# Side-chain changes in a minibinder against a head completion nuclease

The site on this target, a head completion nuclease from unclassified Caudoviricetes, posed a problem of mixed chemistry. Nonpolar side chains on a helix and an adjoining loop lay beside polar and charged groups, which are costly to bury without a partner. The binder was a 75-residue miniprotein with two helices joined by a loop. All structures and effects on binding described here were computed, and should be read as plausible estimates rather than measurements.

Target sequence: MTRKYKQGYYDVKNVEKYCGTKTHIRYLSSYELRFFEWCDRCTAIIKWSAETVIVPYHNPLKGKMCRYIVDIYFKYTNKHGVVCEELVEIKPSAQCKRPNKGKKSEKTYQSEMATWIVNQAKWQAAKKYAEERSWNFRIITENSLFRG

Starting binder: SRLARFLAIKAAALRLLYAVFRAAFAKNGDDDDDDYGFDPNETPARARLRNALFRILLRIVDFLERIQVRIENLQ

A model of the two together, with the target as the first chain:
């Protein structure tokens, strides 16, 4: 599986269930593109949007409250007729694990560790944000997208 | 409690590690939390100090996290 991430723009096709402010949506990886396509085509999805839910979190590296823009919000009816709402962060599986030093330069490793530290703070805050609303928060990787 | 003291020591070590990062990164706007570029004016001496402090503090934090997990598994 190639590591390089394709970037581009996705134009929402089923605008009736899209609730974001823009329908010309930037994706930063093919994983995001695939998820946008799934949201468009999946008939169980009632509403969805990209980059609309903003979660406040404490950024330990800046020492202050910052804003985390979550990749996806969606609302769907499950097979039992229950309405469910979820927040989704789309992230390569390698970035869901703490970085290893390996052969990396000190600068590269420290930058990756800084990103990891901030992501843990963001994701913890997003989980709490979702729980307060009876929503779920998920991190979706290529393993979930390609497994089935 | 012993767990509370351990968590306080871990929090202190983490604050020091975060301070090492804050001293090393170029200043950004408040909303740009994914832009962690190193200060381009950092001298080689400051870079060596940063590398040494980062390695030491990270090893301390990792050790304390392993101890925390063990304590939580006993309770």
């Amino acid at each position: 599986m190639t590591r390089k991430y394709k970037q581009g723009y996705y134009d929402v096709k089923n605008v009736e269930k899209y609730c974001g402010t823009k329908t010309h949506i930037r994706y930063l990886s093919s994983y995001e593109l695939r998820f946008f396509e799934w949201c468009d085509r999946c008939t169980a999805i009632i509403k969805w949007s990209a980059e609309t839910v903003i979660v406040p979190y404490h950024n330990p590296l800046k020492g202050k409250m910052c804003r985390y823009i979550v990749d996806i919000y969606f609302k769907y009816t499950n097979k039992h007729g229950v309405v469910c709402e979820e927040l989704v962060e789309i992230k390569p599986s390698a970035q869901c694990k703490r970085p290893n030093k390996g052969k990396k330069s000190e600068k590269t490793y420290q930058s990756e560790m800084a990103t990891w530290i901030v992501n843990q703070a963001k994701w913890q805050a997003a989980k709490k944000y979702a729980e307060e609303r009876s929503w779920n928060f998920r991190i979706i990787t290529e393993n979930s997208l390609f497994r089935g | 409690s012993r767990l509370a003291r351990f968590l306080a020591i871990k929090a202190a070590a983490l604050r020091l590690l975060y301070a090492v990062f804050r001293a090393a990164f170029a200043k950004n706007g408040d909303d740009d939390d994914d832009d962690y570029g190193f200060d381009p004016n950092e001298t080689p001496a400051r870079a060596r100090l940063r590398n040494a402090l980062f390695r030491i503090l990270l090893r301390i934090v990792d050790f304390l996290e392993r101890i925390q997990v063990r304590i939580e598994n006993l309770q």

Helix 1 of the binder initially lay against target P60, L61, A114 and I117, while helix 2 met target R98, E106, Y109, Q110 and M113. Each variant was compared with its parent, the best design up to that point. Residues belong to the binder unless assigned to the target.

## Position 58 and the aromatic side chains

R22M, Y36F and L58E together were predicted to be highly detrimental to binding. In the parent, R22 hydrogen-bonded to the backbone of target P60, Y36 bonded to target N59, and L58 rested on target Y109 and M113. The variant could not be placed reliably. Removing the polar groups or putting a charge into a nonpolar contact might each have been costly.

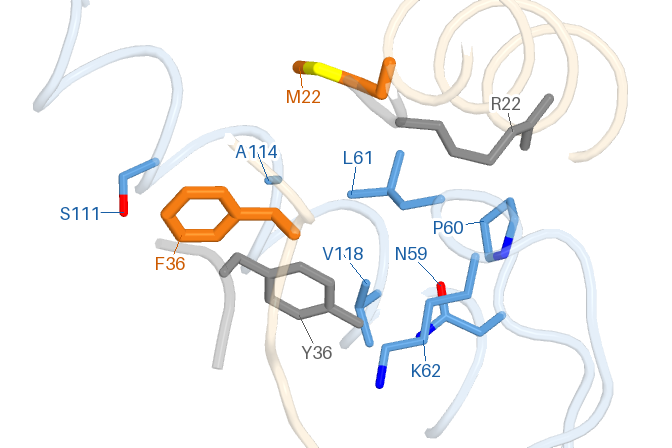
Y36F and R22M near target N59, P60, L61 and K62, with old side chains in gray, new ones in orange and target residues in blue. Dashes in these pictures mark polar contacts in a single prediction; a bond that most other predictions lack is treated as absent in the text.

With F21L and L58N, the complex was expected to form much less readily. The F21 ring had spanned target L61, Q110, M113, A114 and I117. No dependable arrangement emerged, perhaps because the starting binder could not afford to give up nonpolar surface on both helices.

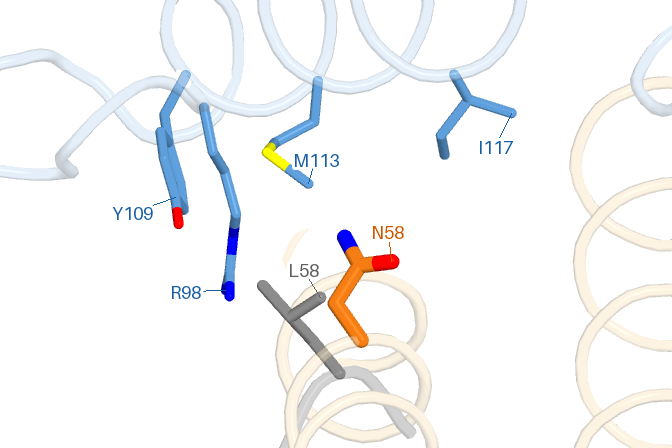
L58N overlaid on the parent's pose, near target R98, Y109, M113 and I117.

Introducing Y18R, F21L and F38D gave much looser predicted binding. Y18 had covered target P60, L61 and I117, and F38 had leaned on target K107. Replacing these rings with charged groups while shrinking F21 plausibly stripped away packing, although the new contacts remained uncertain.

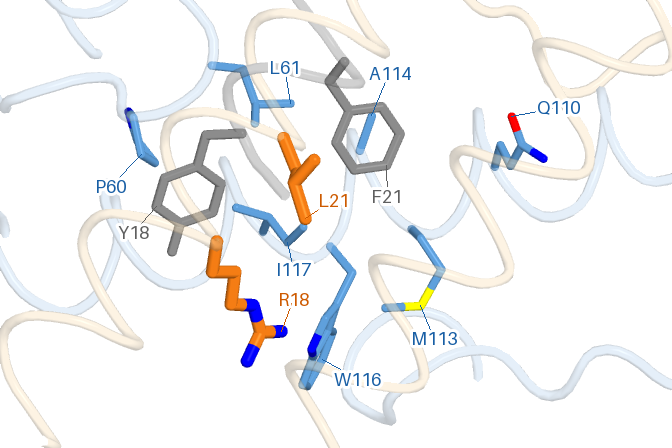
F21L and Y18R overlaid on the parent's pose, near target P60, L61 and I117.

The computed verdict on F38V with L58E was sharply reduced binding. Valine offered less reach toward target K107, and glutamate brought a carboxylate to the position facing target Y109 and M113. No trustworthy complex was obtained, and the two effects could not be separated.

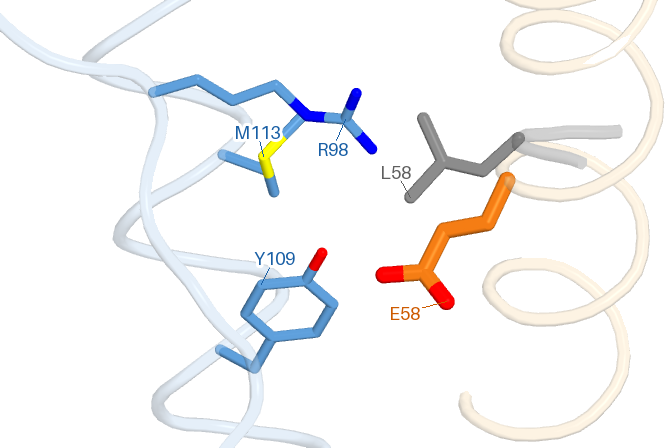
L58E overlaid on the parent's pose, beside target R98, Y109 and M113.

The binder with D33R, F54Y and L58E was predicted to underperform the parent by a wide margin. D33 had only grazed target K62, whereas F54 sat against target Y109, Q110 and M113. The variant's placement was unresolved. Added polarity on helix 2 and a positive charge near target K62 were both possible liabilities.

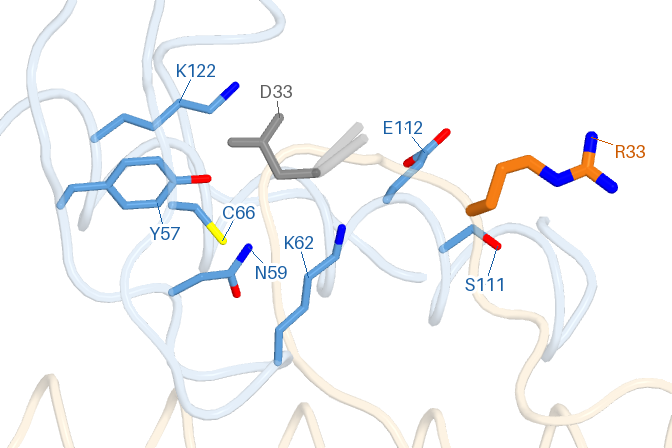
D33R overlaid on the parent's pose, with target Y57, N59 and K62.

Taken as a pair, Y18I and F25Y appeared to disfavor binding strongly in the prediction. Isoleucine lacked the flat ring that Y18 laid over target P60, L61 and I117, and tyrosine added a hydroxyl to the ring touching target A114. Either might have spoiled the fit, but no reliable geometry was available to show how.

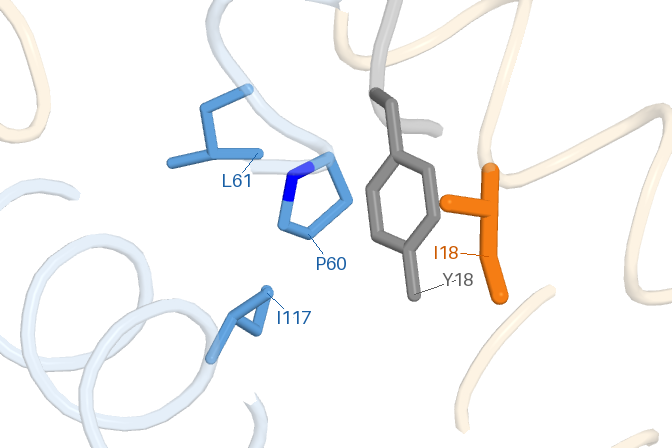
Y18I overlaid on the parent's pose, beside target P60, L61 and I117.

For predicted binding, L58N alone was severely detrimental. A short polar amide replaced the leucine that touched target Y109 and M113, and the binder no longer took up a well-defined position. The starting design therefore seemed to depend on this nonpolar contact.

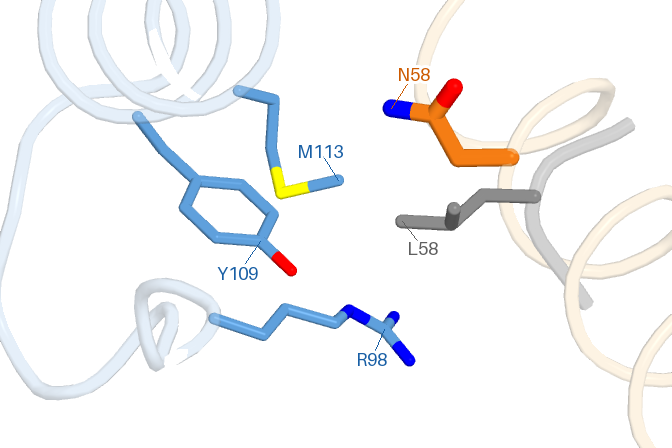
L58N superimposed on the parent's pose, with target R98, Y109 and M113.

## Helix 1 and the connecting loop

With L7K and L14K, the complex was predicted to form more readily. Neither helix 1 position made a lasting contact with the target before or after, so contacts did not explain the gain. Lysine may simply have suited these positions better if they faced solvent. Both changes were carried forward.

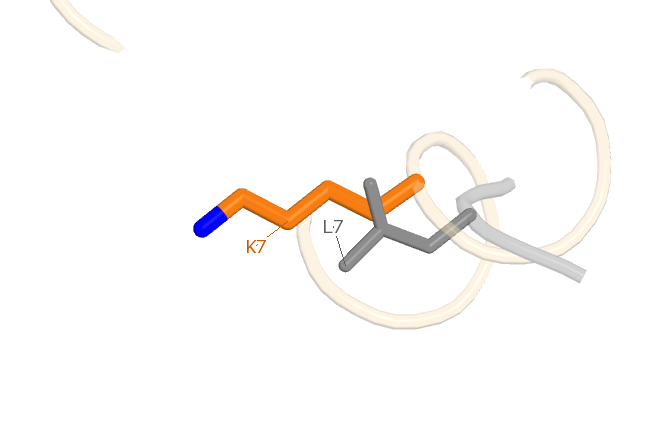
L7K, with no target residue near enough to be drawn.

Adding F21L, Y36F and E65Q produced tighter modelled binding. L21 kept the former ring's contacts with target L61 and Q110 but lost those with target A114 and I117. F36 gave up the hydrogen bond to target N59 and added target L61 to its nonpolar neighbors, A114 and V118. Position 65 had no persistent partner in either form. Elsewhere, R22 gained a hydrogen bond to the backbone of target L61, and D33 gained one to target Y57. The interface may have settled into a better fit, though no single change could be credited. All three passed into the new parent.

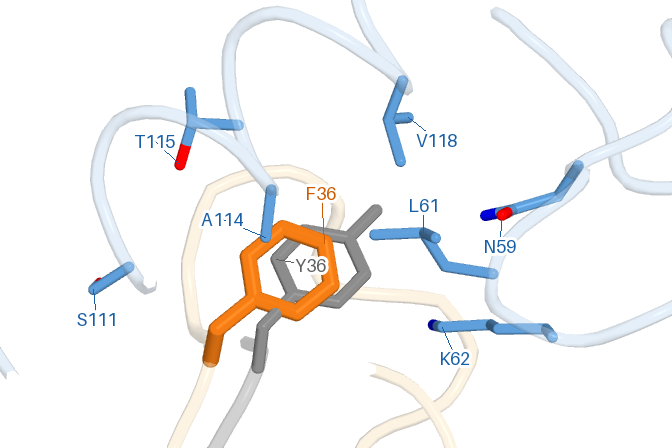
Y36F among target N59, L61, A114 and V118.

## Helix 2 and the central nonpolar patch

On this parent, the verdict on L58N was improved predicted binding. Leucine had lain against target R98, Y109 and M113, whereas asparagine hydrogen-bonded to target R98 and Y109, with its backbone also engaging that arginine. On helix 1, L17 reached target I117, and L21 exchanged target Q110 for P60 and A114. Target L61 lost its contact with Y18 and its hydrogen bond from R22.

The same change had been very damaging in the starting design. The intervening changes presumably let the binder sit where an amide could use the polar groups at this edge of the site. N58 was retained.

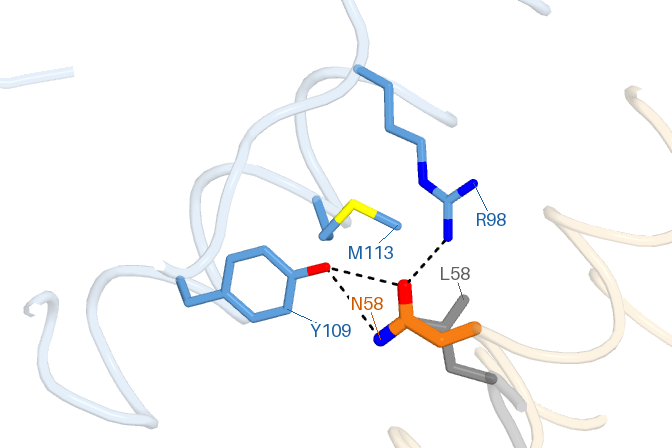
L58N beside target R98, Y109 and M113.

The binder with L21W, D33Q and F54L fell far short of the parent in computed binding. L21 had nestled among target P60, L61, A114 and I117, the D33 backbone had bonded to target K62, and F54 had covered target Q110 and M113. The variant had no convincing placement. Tryptophan may have crowded the patch while leucine underfilled the space left by F54.

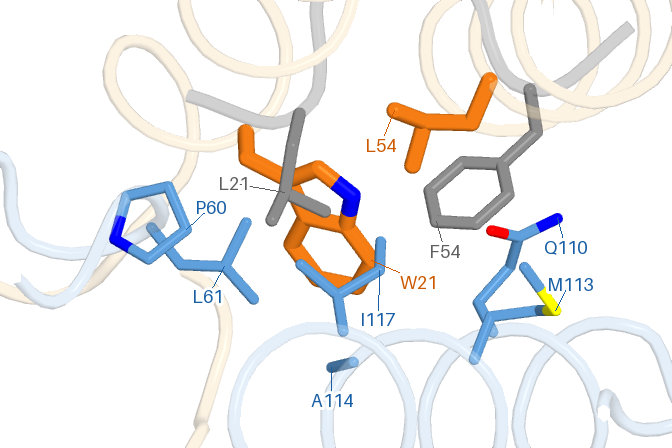
L21W and F54L near target L61, Q110, M113 and I117.

Taken together, R50H, N51D and L57Y appeared to weigh heavily against modelled binding. R50 and N51 had both hydrogen-bonded to target Q110, and L57 had touched target I117. The new contacts could not be established, but histidine had less reach, aspartate risked repulsion from the neighboring target E106, and tyrosine demanded more room.

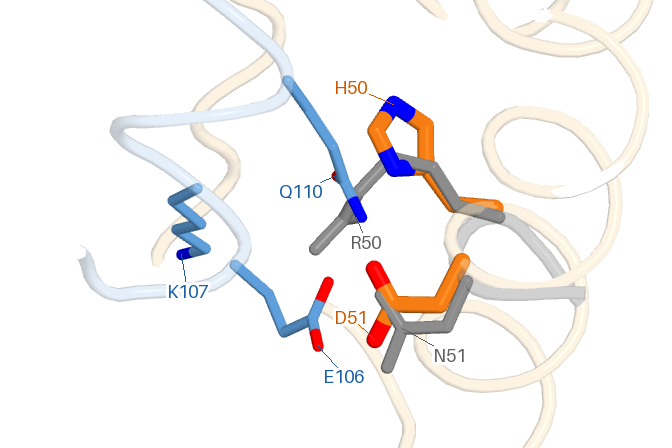
N51D and R50H overlaid on the parent's pose, near target E106, K107 and Q110.

The combination of L21Y, N58L and Q65E was predicted to be strongly detrimental. Y21 hydrogen-bonded to the backbone of target Q110 and A114, but lost leucine's contacts with target P60 and I117. L58 returned to target Y109 and M113, and the hydrogen bonds of N58 disappeared, as did one that Q65 now made to target R98 in the parent. The binder shifted, and L17 and L57 left target I117. The new bonds apparently did not repay these losses.

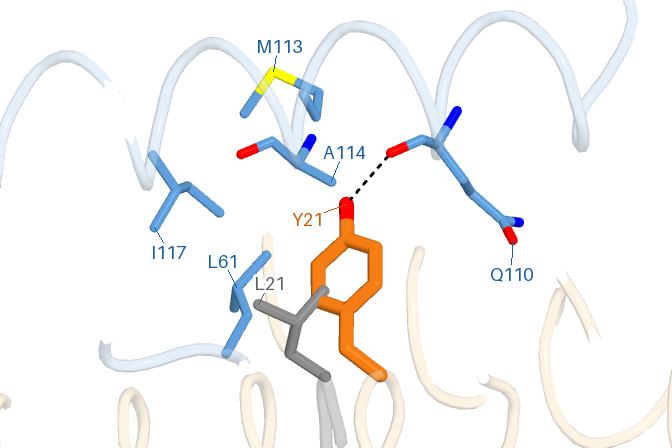
L21Y near target L61, Q110 and A114, with the parent overlaid on the new pose.

With L21Q and D34E, the complex was expected to form far less readily. Q21 still touched target L61 and I117 but no longer target P60 or A114, and both L17 and Y18 lost target I117. Position 34 gave up only a glancing contact with target K62. An amide in the nonpolar patch was thus the likelier cause, though it was not tested alone.

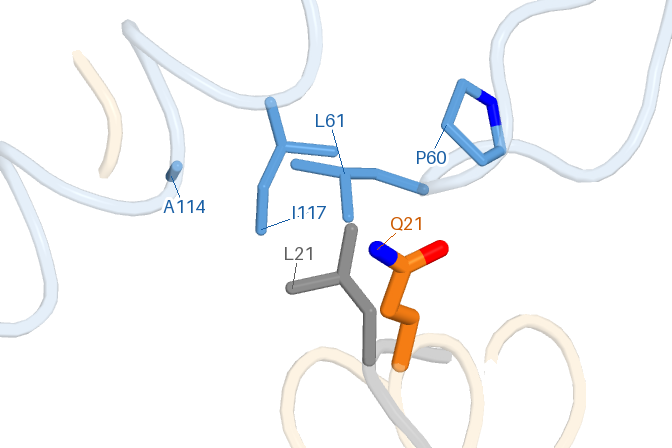
L21Q among target P60, L61, A114 and I117.

## The polar rim along the target helix

Introducing R50L led to much looser predicted binding. Arginine had both lain against target Q110 and hydrogen-bonded to it, whereas leucine scarcely reached it. Because this change was made alone, it pointed directly to a need for length, hydrogen-bond donors or both at position 50.

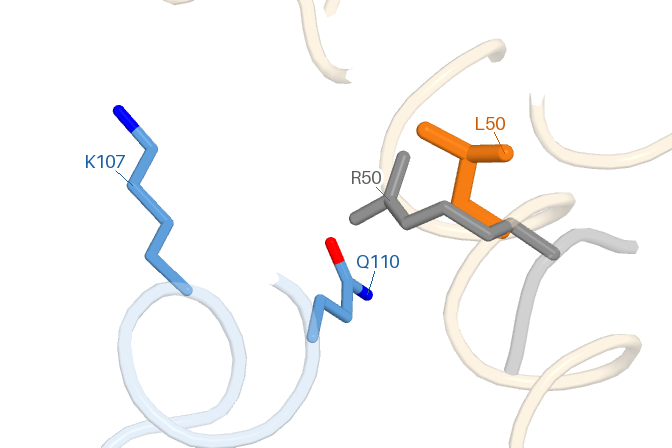
R50L beside target K107 and Q110.

The computed verdict on N58M was essentially unchanged binding. Methionine traded the hydrogen bonds to target R98 and Y109 for contact with target M113. F54 gained target Y109 and V61 moved from target W116 to M113, while Y18 lost target I117 and R50 lost its packing against target Q110 and neared the like charge of target K107. New packing seemed to offset the losses, suggesting that the asparagine's bonds were replaceable. The parent kept N58.

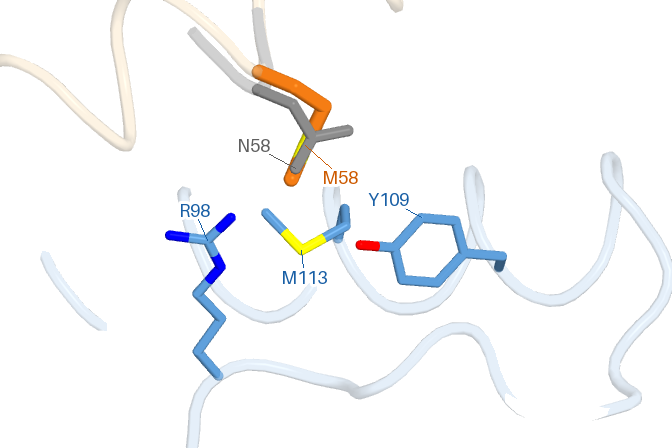
N58M beside target R98, Y109 and M113.

The binder with D34E and F38Q roughly matched the parent in predicted binding. Position 34 brushed target S111 and T115 instead of K62, Q38 lost the ring's contacts with target K107 and S111, and R50 again approached target K107. These loop contacts appeared to contribute little in this parent, and neither change was kept.

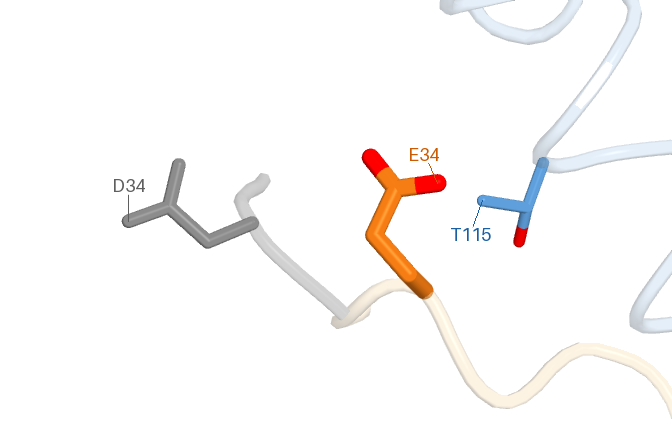
D34E near target T115, with the parent overlaid on the new pose.

As a group, F38Y, R50N and N58S appeared to disfavor modelled binding greatly. Tyrosine added a hydroxyl near target K107 and S111, while the other changes shortened side chains that had bonded to target Q110, R98 and Y109. The variant could not be positioned with any certainty. Loss of R50 was a reasonable suspect given R50L, but the other changes may have contributed.

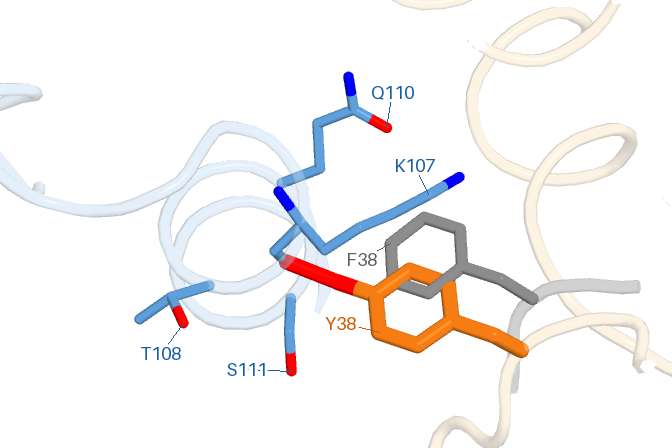
F38Y overlaid on the parent's pose, near target K107, T108, Q110 and S111.

In terms of expected binding, N51R with V61Q was highly detrimental. N51 had touched target E106 and bonded to target Q110, but R51 found no stable partner. Q61 hydrogen-bonded to target Q110 in place of valine's contacts with target R98 and W116. The binder's loop gained backbone hydrogen bonds, yet L17 lost target I117 and L21 lost target P60 and A114, suggesting that the rearrangement came at the expense of central packing.

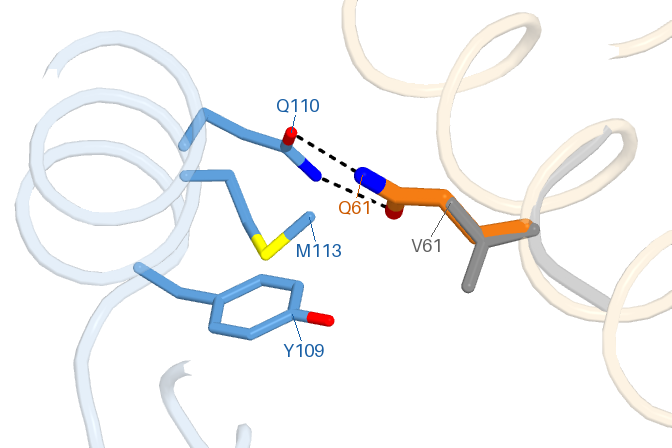
V61Q near target Y109, Q110 and M113, with the parent overlaid on the new pose.

## The interface as a whole

The best design carried L7K, L14K, F21L, Y36F, L58N and E65Q. It was predicted to bind far better than the starting binder, and its interface was modelled with confidence.

Final binder: SRLARFKAIKAAAKRLLYAVLRAAFAKNGDDDDDDFGFDPNETPARARLRNALFRILNRIVDFLQRIQVRIENLQ

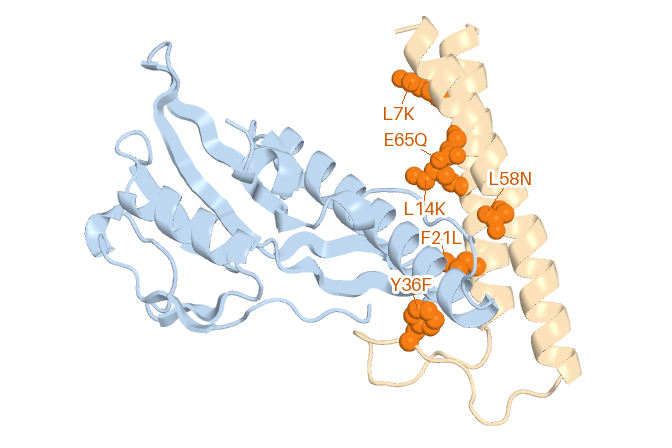
The final complex, with the target in pale blue, the binder in pale orange and side chains that differ from the start as orange spheres.

The predictions favored nonpolar cover over target P60, L61, A114 and I117, supplied by L17, Y18, L21, F25, F36 and L57, with F54 over target M113. Leucine suited the central position 21, whereas variants containing tryptophan, tyrosine or glutamine there fared much worse, always alongside other changes.

At the rim, the predictions favored hydrogen-bonding partners: R50 and N51 for target Q110, and N58 and Q65 for target R98, which also formed a salt bridge with D62. The long, polar R50 had direct support from a single change. Position 58 accepted asparagine or methionine in the later parent, although asparagine helped only after other changes were in place. Loop positions 34 and 38 seemed more tolerant, and lysines at positions 7 and 14 were favored as a pair without steady contact with the target.

The predictions argued against shortening R50 and, less directly, against glutamate at position 58 or loss of the ring at position 18. They also disfavored variants that gained hydrogen bonds while loosening the cover over the target's nonpolar patch.